# Nanobody substitutions at the surface of a Streptomyces recombinase domain

The surface covered by this nanobody combined a helical stretch rich in leucine and alanine, several positively charged arginines, and loops carrying tyrosine, aspartate and histidine. It belonged to a resolvase/invertase-type recombinase catalytic domain-containing protein from Streptomyces. All structures and binding effects described here were computed, and none were measured.

Target sequence: MTAPPPLAYIYDRCVTSNPALLDLRLAACTEYLAEQGWHGAGRFVDFGDDALTKGPRPEFDAMLRAMREAAGRERVCLVYDWGRLSHDLDHRQKFTDAVLATGAWLTTVGGQTVRAGAVPDGRLTAGPVIV

Starting nanobody: QVQLQESGGGSVQAGGSLTLSCAASGYSLIILEMGWFRQAPGKENEGVAAISIETGVTTYADSVKGRFTISRDNAKDTVYLRMNSLKPEDTAIYYCASETLDEPYETEEEYWGQGTQVTVSS

A model of the two together, with the target as the first chain:
């Protein structure tokens, strides 16, 4: 028997006033997980106008809970780019670490990956590894 | 605040090519993502292409894949949409949009240009 495909959790954040670019980003994430043969396990989108994402992130927290409940399966957090976590590097690292703490890994739709304890690990992808 | 200025629209015969550009300007400006949208008469606004300014990752609507290419300049304040193999159904007003960080207020804002007309005749 083969191992089941990874569970892919799409995460995004968006300013509340205009979701047009969000639609393009979510479509890109959906296409990427289909190209990888991954199983879609949910889409989690936080809305806010705080550019540094200082406010609460209930959908990110819900994603982390869903990932913990699916422990035992390979899980991946899929974002359009790393800015979807945060454009502030300290907060970005905090959110990245929170995903890694569930035993999951992260990727962008460009194939840039982050895995626990392996930075830099992958010269098998076309993109840089971001921690 | 940010201003977006589209240019490069016009009329072309089917099978032809056009390149649109969108220049962003404004005070305390950090551009995060830019995209192209279009609206044909009587139709809803449709996303065409987007590029992450930070990573260069691109995405396209299925209807334009293989024909259109979005790119950015080195200064990361201008994006281009190279449109090849144009079809009459590509006729629309093309709008540029950006997601921009407004540094003084530390807020992310989405801005739109005024649009540029592309007409493809058969």
């Amino acid at each position: 028997m083969t191992a089941p495909p990874p569970l892919a959790y799409i995460y995004d954040r968006c300013v509340t006033s205009n979701p047009a670019l969000l639609d393009l980003r979510l479509a890109a994430c959906t296409e990427y997980l289909a190209e990888q043969g991954w199983h879609g396990a949910g889409r989690f989108v936080d809305f806010g106008d705080d550019a540094l994402t200082k406010g609460p992130r209930p959908e990110f927290d819900a994603m982390l809970r869903a990932m913990r409940e699916a422990a035992g399966r390979e899980r991946v957090c899929l974002v359009y780019d790393w800015g979807r976590l945060s454009h502030d590097l300290d907060h970005r690292q905090k959110f990245t670490d929170a995903v890694l703490a569930t035993g999951a890994w992260l990727t962008t739709v460009g194939g840039q990956t982050v895995r626990a304890g392996a930075v830099p690990d992958g010269r098998l992808t076309a993109g840089p590894v971001i921690v | 605040q940010v201003q977006l200025q589209e240019s490069g629209g016009g009329s072309v015969q089917a099978g032809g090519s056009l390149t649109l550009s969108c220049a962003a300007s404004g005070y305390s400006l950090i551009i995060l993502e830019m995209g192209w949208f279009r609206q044909a008469p009587g139709k809803e606004n449709e996303g065409v292409a987007a590029i992450s300014i930070e990573t260069g990752v691109t995405t396209y609507a299925d209807s334009v894949k293989g024909r259109f290419t979005i790119s950015r300049d080195n200064a990361k304040d201008t994006v281009y949409l190279r449109m090849n193999s144009l079809k009459p159904e590509d006729t629309a007003i093309y709008y540029c949009a950006s997601e921009t960080l407004d540094e003084p207020y530390e807020t992310e804002e989405e801005y739109w240009g005024q649009g540029t007309q592309v007409t493809v005749s058969s």

Residues are numbered sequentially along each chain, without an antibody numbering scheme. In the starting model, all three of the binder's variable loops (CDR1, CDR2 and CDR3) met the target, as did part of its framework. Each trial altered the baseline, meaning the best design up to that point.

## 1. Glu54Lys + Thr59Val

This pair of CDR2 substitutions was predicted to be damaging. In the baseline, Glu54 formed a salt bridge with the target's Arg92, while Thr59 rested against the target's helical Leu24 and Ala28. The variant could not be placed reliably, so its contacts were unknown. Lysine might have repelled the arginine, and valine removed a hydroxyl group, but their effects could not be separated.

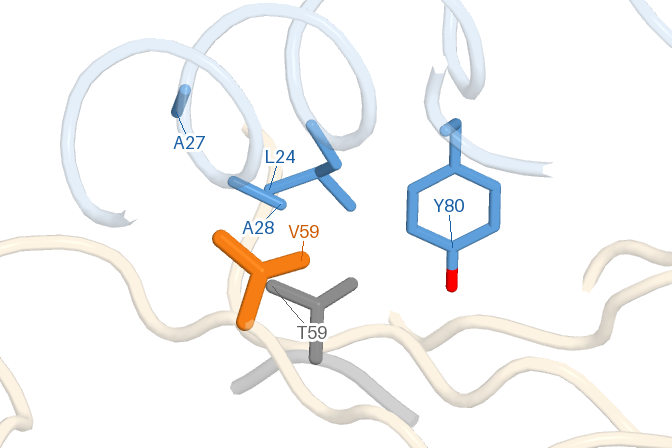
Thr59Val beside target Leu24, Ala27, Ala28 and Tyr80, with the old side chain gray, the new one orange and target residues blue. The close-ups each come from a single predicted structure, whose polar contacts are dashed; the text follows the consensus of the predictions, so the two can differ.

## 2. Leu32Pro + Thr58Ser

Leu32Pro + Thr58Ser was predicted to be tolerated, with little net change, and the baseline stayed. In CDR1, proline lay against the target's His87 as leucine had. In CDR2, Thr58 had only grazed the target's Tyr80, and serine made no lasting contact.

The binder shifted, and gains may have offset losses: its Leu101 reached the target's His87, for example, while its Glu99 lost a salt bridge to the target's Arg84.

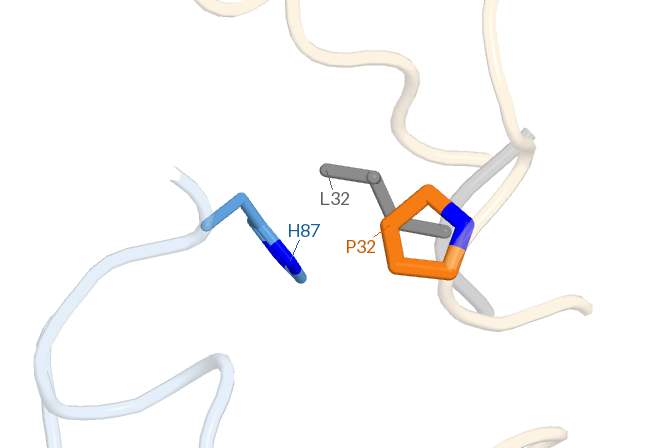
Leu32Pro beside target His87.

## 3. Ser52Tyr

Ser52Tyr was predicted to diminish binding sharply. This CDR2 serine had nestled against the target's Tyr80 and Asp81 and hydrogen-bonded to the latter. With tyrosine, no trustworthy arrangement of the complex emerged. Both side chains carry a hydroxyl, but tyrosine holds it at the far end of a bulky ring, which probably did not fit so close to the target loop.

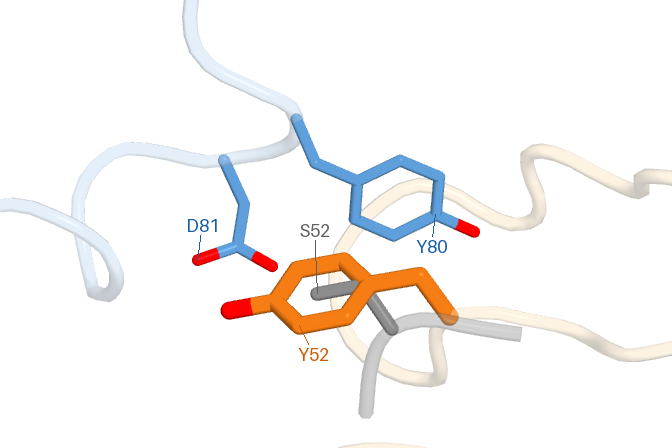
Ser52Tyr beside target Tyr80 and Asp81.

## 4. Ile51Leu + Glu106Ser

The prediction put Ile51Leu + Glu106Ser about level with the baseline, which was retained. CDR2 position 51 brushed the target's Tyr80 with either side chain. In CDR3, serine gave up the salt bridge from Glu106 to the target's Lys54 and only skimmed the target's Asp50. That bridge therefore appeared dispensable, perhaps because water competes well for charged groups on flexible loops.

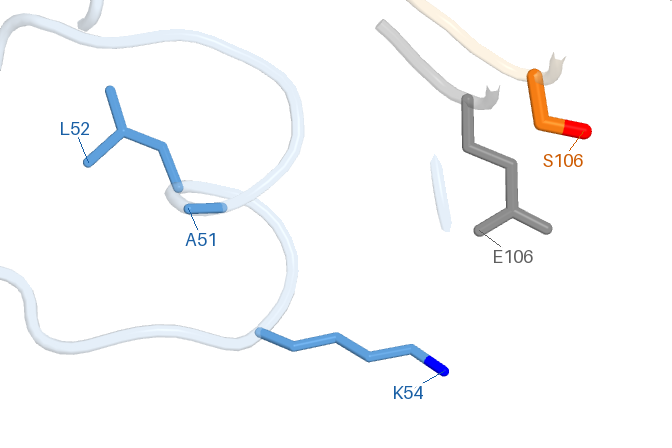
Glu106Ser beside target Ala51, Leu52 and Lys54.

## 5. Glu54Thr

Glu54Thr came out behind in the prediction. Threonine is short and neutral, so it could not reproduce the glutamate's salt bridge to the target's Arg92, and the binder's placement became uncertain. Because this substitution stood alone, it suggested that a negative charge at position 54 was useful.

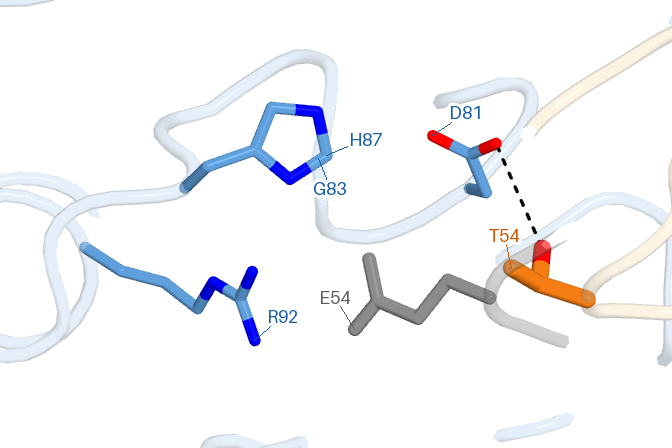
Glu54Thr beside target Asp81, Gly83, His87 and Arg92.

## 6. Leu32Asp

The model predicted that Leu32Asp would diminish binding. Leucine had offered a nonpolar surface to the target's His87, while the aspartate variant gave no dependable complex to inspect. Proline had preserved that contact, so one plausible reading was that aspartate offered too little hydrocarbon surface and was costly to strip of water.

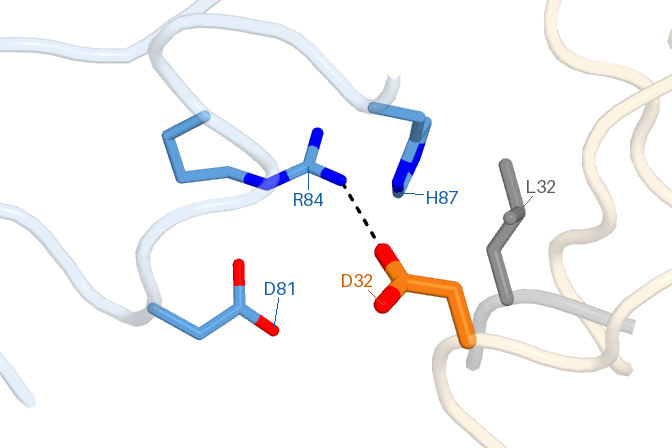
Leu32Asp beside target Asp81, Arg84 and His87.

## 7. Glu54Tyr + Glu99Gln

Together, Glu54Tyr + Glu99Gln were predicted to be severely damaging. Glu54 had paired with the target's Arg92, and Glu99 in CDR3 with the target's Arg25 and Arg84. Neither replacement is charged, and the variant's binding position was unresolved. Weaker attraction to these helical arginines was a likely cause, although the tyrosine's bulk could also have contributed, and the share of each substitution was unknown.

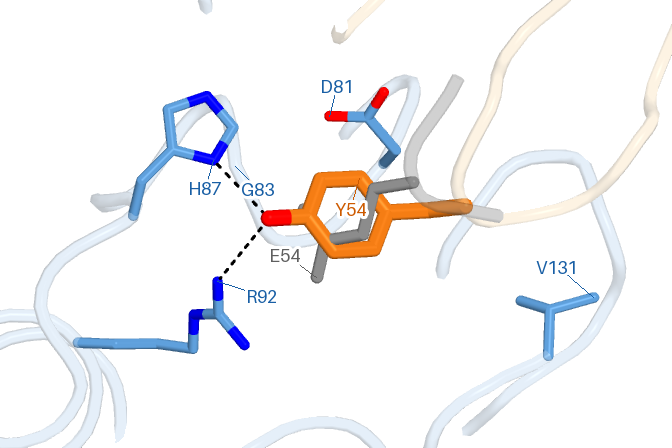
Glu54Tyr beside target Asp81, Gly83, His87 and Arg92.

## 8. Leu32Arg + Glu109Asn

Leu32Arg + Glu109Asn came out ahead in the prediction and became the baseline. Arg32 kept the contact with the target's His87 and added a hydrogen bond to it. Arginine can do both because its polar tip sits on a long hydrocarbon stem, though here it also brought a positive charge near the target's Arg92.

In CDR3, Glu109 had made no persistent contact, and asparagine just reached the target's Val15. Elsewhere, the binder's Phe37 lost contact with target Leu21 and Leu24, and its Glu110 no longer lay against that Leu21. The new hydrogen bond might have explained the gain, but neither substitution was tested alone.

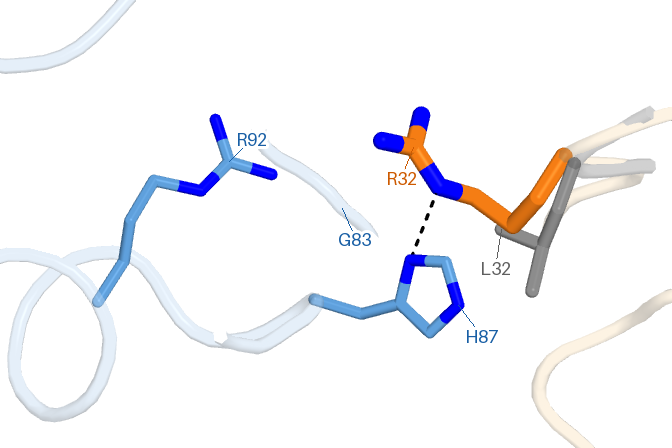
Leu32Arg beside target Gly83, His87 and Arg92.

## 9. Thr59Ile

For Thr59Ile, the prediction was a damaging effect. Threonine had lain against the target's Leu24, Ala28 and Tyr80, and isoleucine kept these neighbors while adding the target's Arg25. The binder shifted and made further contacts, including a hydrogen bond from its Glu110 to the target's Thr16.

These contacts did not explain the decline. The hydroxyl may have mattered, since both isoleucine and the earlier valine lacked it, but no hydrogen bond from Thr59 was evident.

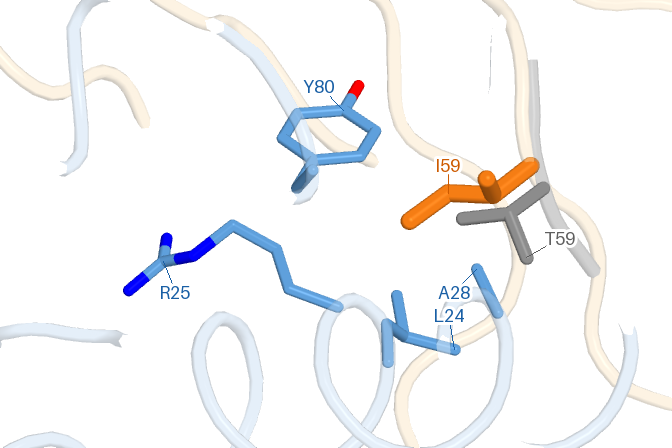
Thr59Ile beside target Leu24, Arg25, Ala28 and Tyr80.

## 10. Glu108Thr

Glu108Thr fell far behind in the prediction. This CDR3 glutamate had formed a salt bridge with Arg13, on a target strand, and lain against the target's Ala51 and His87. The threonine variant had no well-defined position on the target. A neutral side chain cannot balance the arginine's charge, so the result suggested that this bridge served as an anchor.

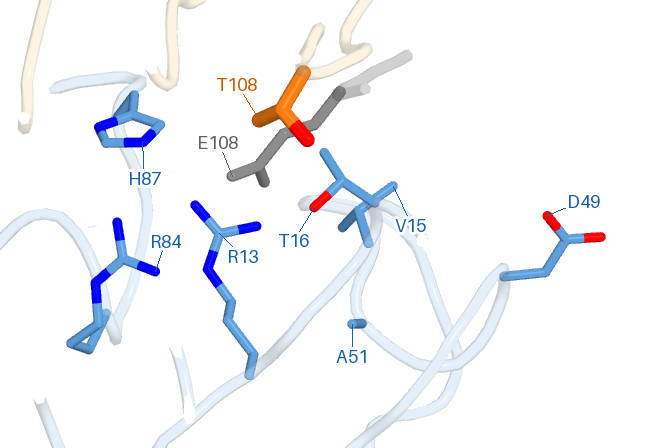
Glu108Thr beside target Arg13, Ala51, Arg84 and His87.

## 11. Glu54Asp + Glu106Gly

This combination was predicted to boost binding, and both substitutions were carried forward. Asp54, one methylene shorter than glutamate, kept the salt bridge to the target's Arg92 and remained near the like-charged target Asp81. Gly106 gave up the bridge to the target's Lys54, making only glancing contact with that lysine and the target's Asp88.

The binder's Arg32 also no longer sat close to the target's Arg92. Reduced repulsion, or the backbone freedom that glycine gave CDR3, might have helped, but the gain could be credited only to the pair.

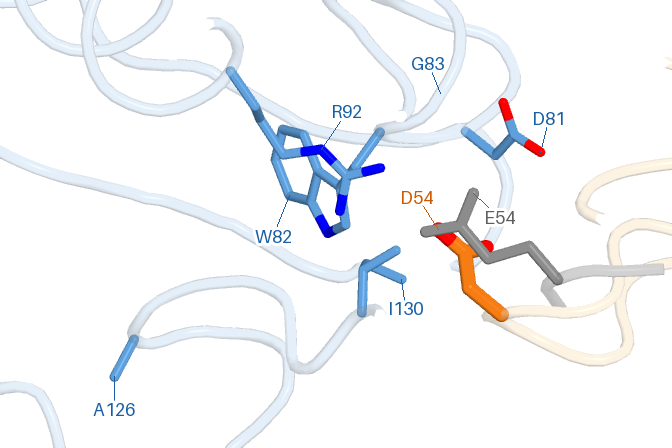
Glu54Asp beside target Asp81, Trp82, Gly83 and Arg92.

## 12. Asp54Glu + Glu108Trp

A large loss of binding was predicted for Asp54Glu + Glu108Trp. The restored Glu54 lay against the target's Asp81 and Trp82 without bridging to its Arg92. Trp108 rested on the target's Val15 and His87, but lost the salt bridge to target Arg13 and the hydrogen bonds to target Ser86 and the His87 backbone.

The binder moved, gaining contact with the target's Leu21 while its framework Asn45 lost a hydrogen bond to the target's Asn18. The added nonpolar contact apparently could not compensate for the missing polar interactions.

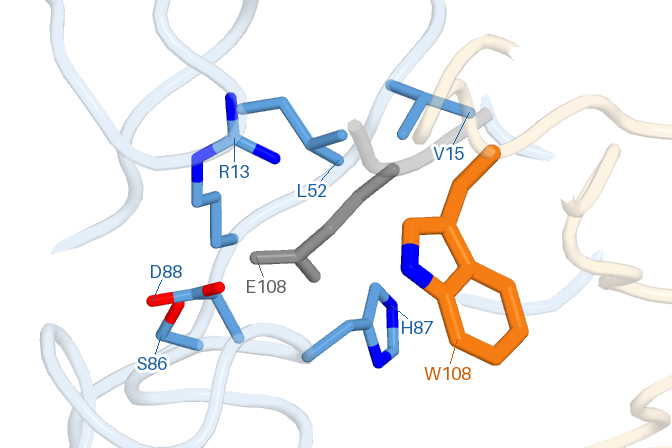
Glu108Trp beside target Arg13, Val15, Ser86 and His87.

## 13. Glu108Trp

On its own, Glu108Trp was predicted to be highly damaging. The glutamate had engaged the target's Arg13, Ser86 and His87, whereas the tryptophan variant could not be positioned with confidence. This substitution was thus sufficient for a large predicted loss even with Asp54 in place. Since the much smaller threonine had also fared poorly, missing charge was a more consistent explanation than bulk alone.

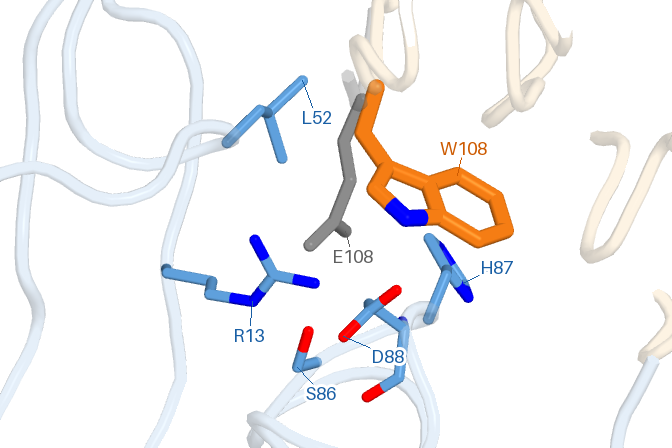
Glu108Trp, with the variant laid onto the earlier design's pose, beside target Arg13, Ser86 and His87.

## 14. Glu108Asp

Glu108Asp was predicted to be advantageous and became the baseline. Aspartate preserved the salt bridge to the target's Arg13 but changed its other partners. It left the target's Ser86 and His87, settled against the target's Leu52 and Thr53, and hydrogen-bonded to both the side chain and backbone of that threonine.

The gain came even though the binder's Arg32 again approached the target's Arg92. The shorter acid probably fitted this loop better while keeping the useful charge.

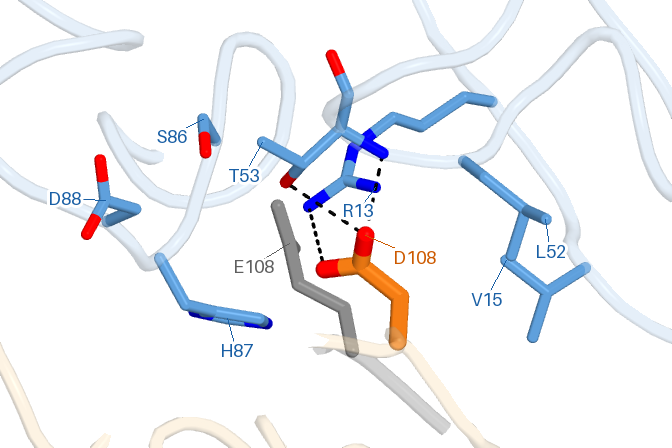
Glu108Asp beside target Arg13, Leu52, Thr53, Ser86 and His87.

## 15. Ile30Arg + Asp108Trp

Ile30Arg + Asp108Trp came out far behind in the prediction. Ile30 in CDR1 had no stable contact with the target, while Asp108 had held the target's Arg13, Leu52 and Thr53. The variant yielded no reliable complex. Given the earlier result with tryptophan alone, losing the acid at position 108 was the likely cause, and the effect of Arg30 remained unknown.

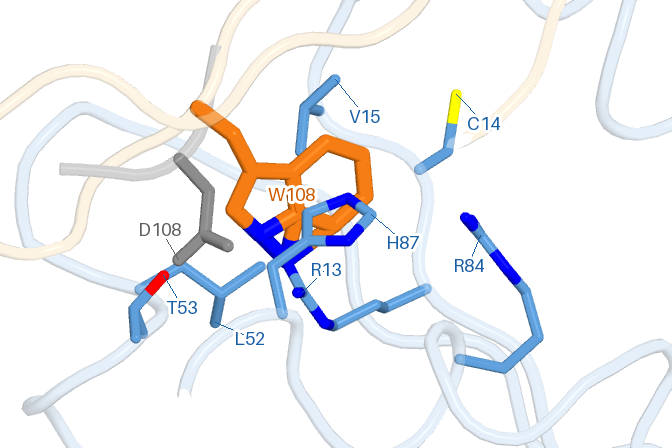
Asp108Trp beside target Arg13, Val15, Leu52 and Thr53.

## The resulting design

The best design overall came from trial 14 and carried Leu32Arg + Glu54Asp + Glu106Gly + Glu108Asp + Glu109Asn. It came out far ahead of the starting nanobody in the prediction, with moderate confidence in the modelled interface.

Final nanobody: QVQLQESGGGSVQAGGSLTLSCAASGYSLIIREMGWFRQAPGKENEGVAAISIDTGVTTYADSVKGRFTISRDNAKDTVYLRMNSLKPEDTAIYYCASETLDEPYGTDNEYWGQGTQVTVSS

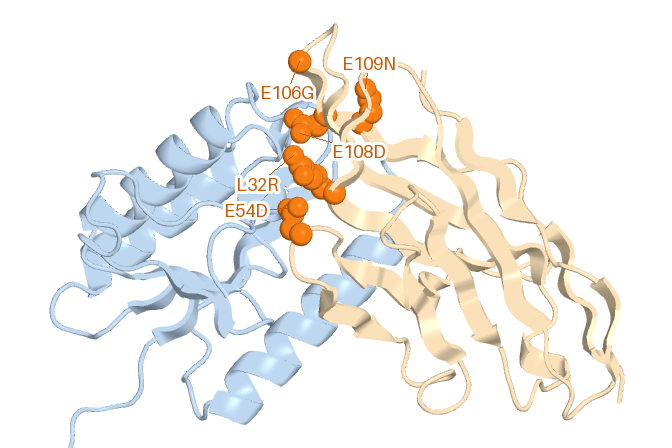
The whole final complex, with the target pale blue, the binder pale orange and side chains that differ from the start shown as orange spheres.

## What the predictions favored at this surface

Above all, the predictions favored acidic binder residues facing the target's arginines. Position 108 needed an acid for target Arg13, preferably aspartate, which also reached target Thr53. Position 54 favored an acid for target Arg92, although the advantage of aspartate there was never isolated. The binder's Glu33 and Glu99 also paired with target Arg84, and Glu33 with target Arg25, but neither was tested individually. By contrast, the salt bridge from binder position 106 to target Lys54 appeared expendable.

Position 32 favored a side chain able to lie against target His87, and arginine did so while adding a hydrogen bond. In CDR2, small hydroxyl-bearing residues were preferred to the alternatives tried: Ser52 against target Asp81, and Thr59 against target Leu24, Ala28 and Tyr80.

The predictions argued against removing the negative charge at binder positions 54 or 108, placing aspartate at 32, putting a bulky ring at 52, or substituting a larger nonpolar residue at 59.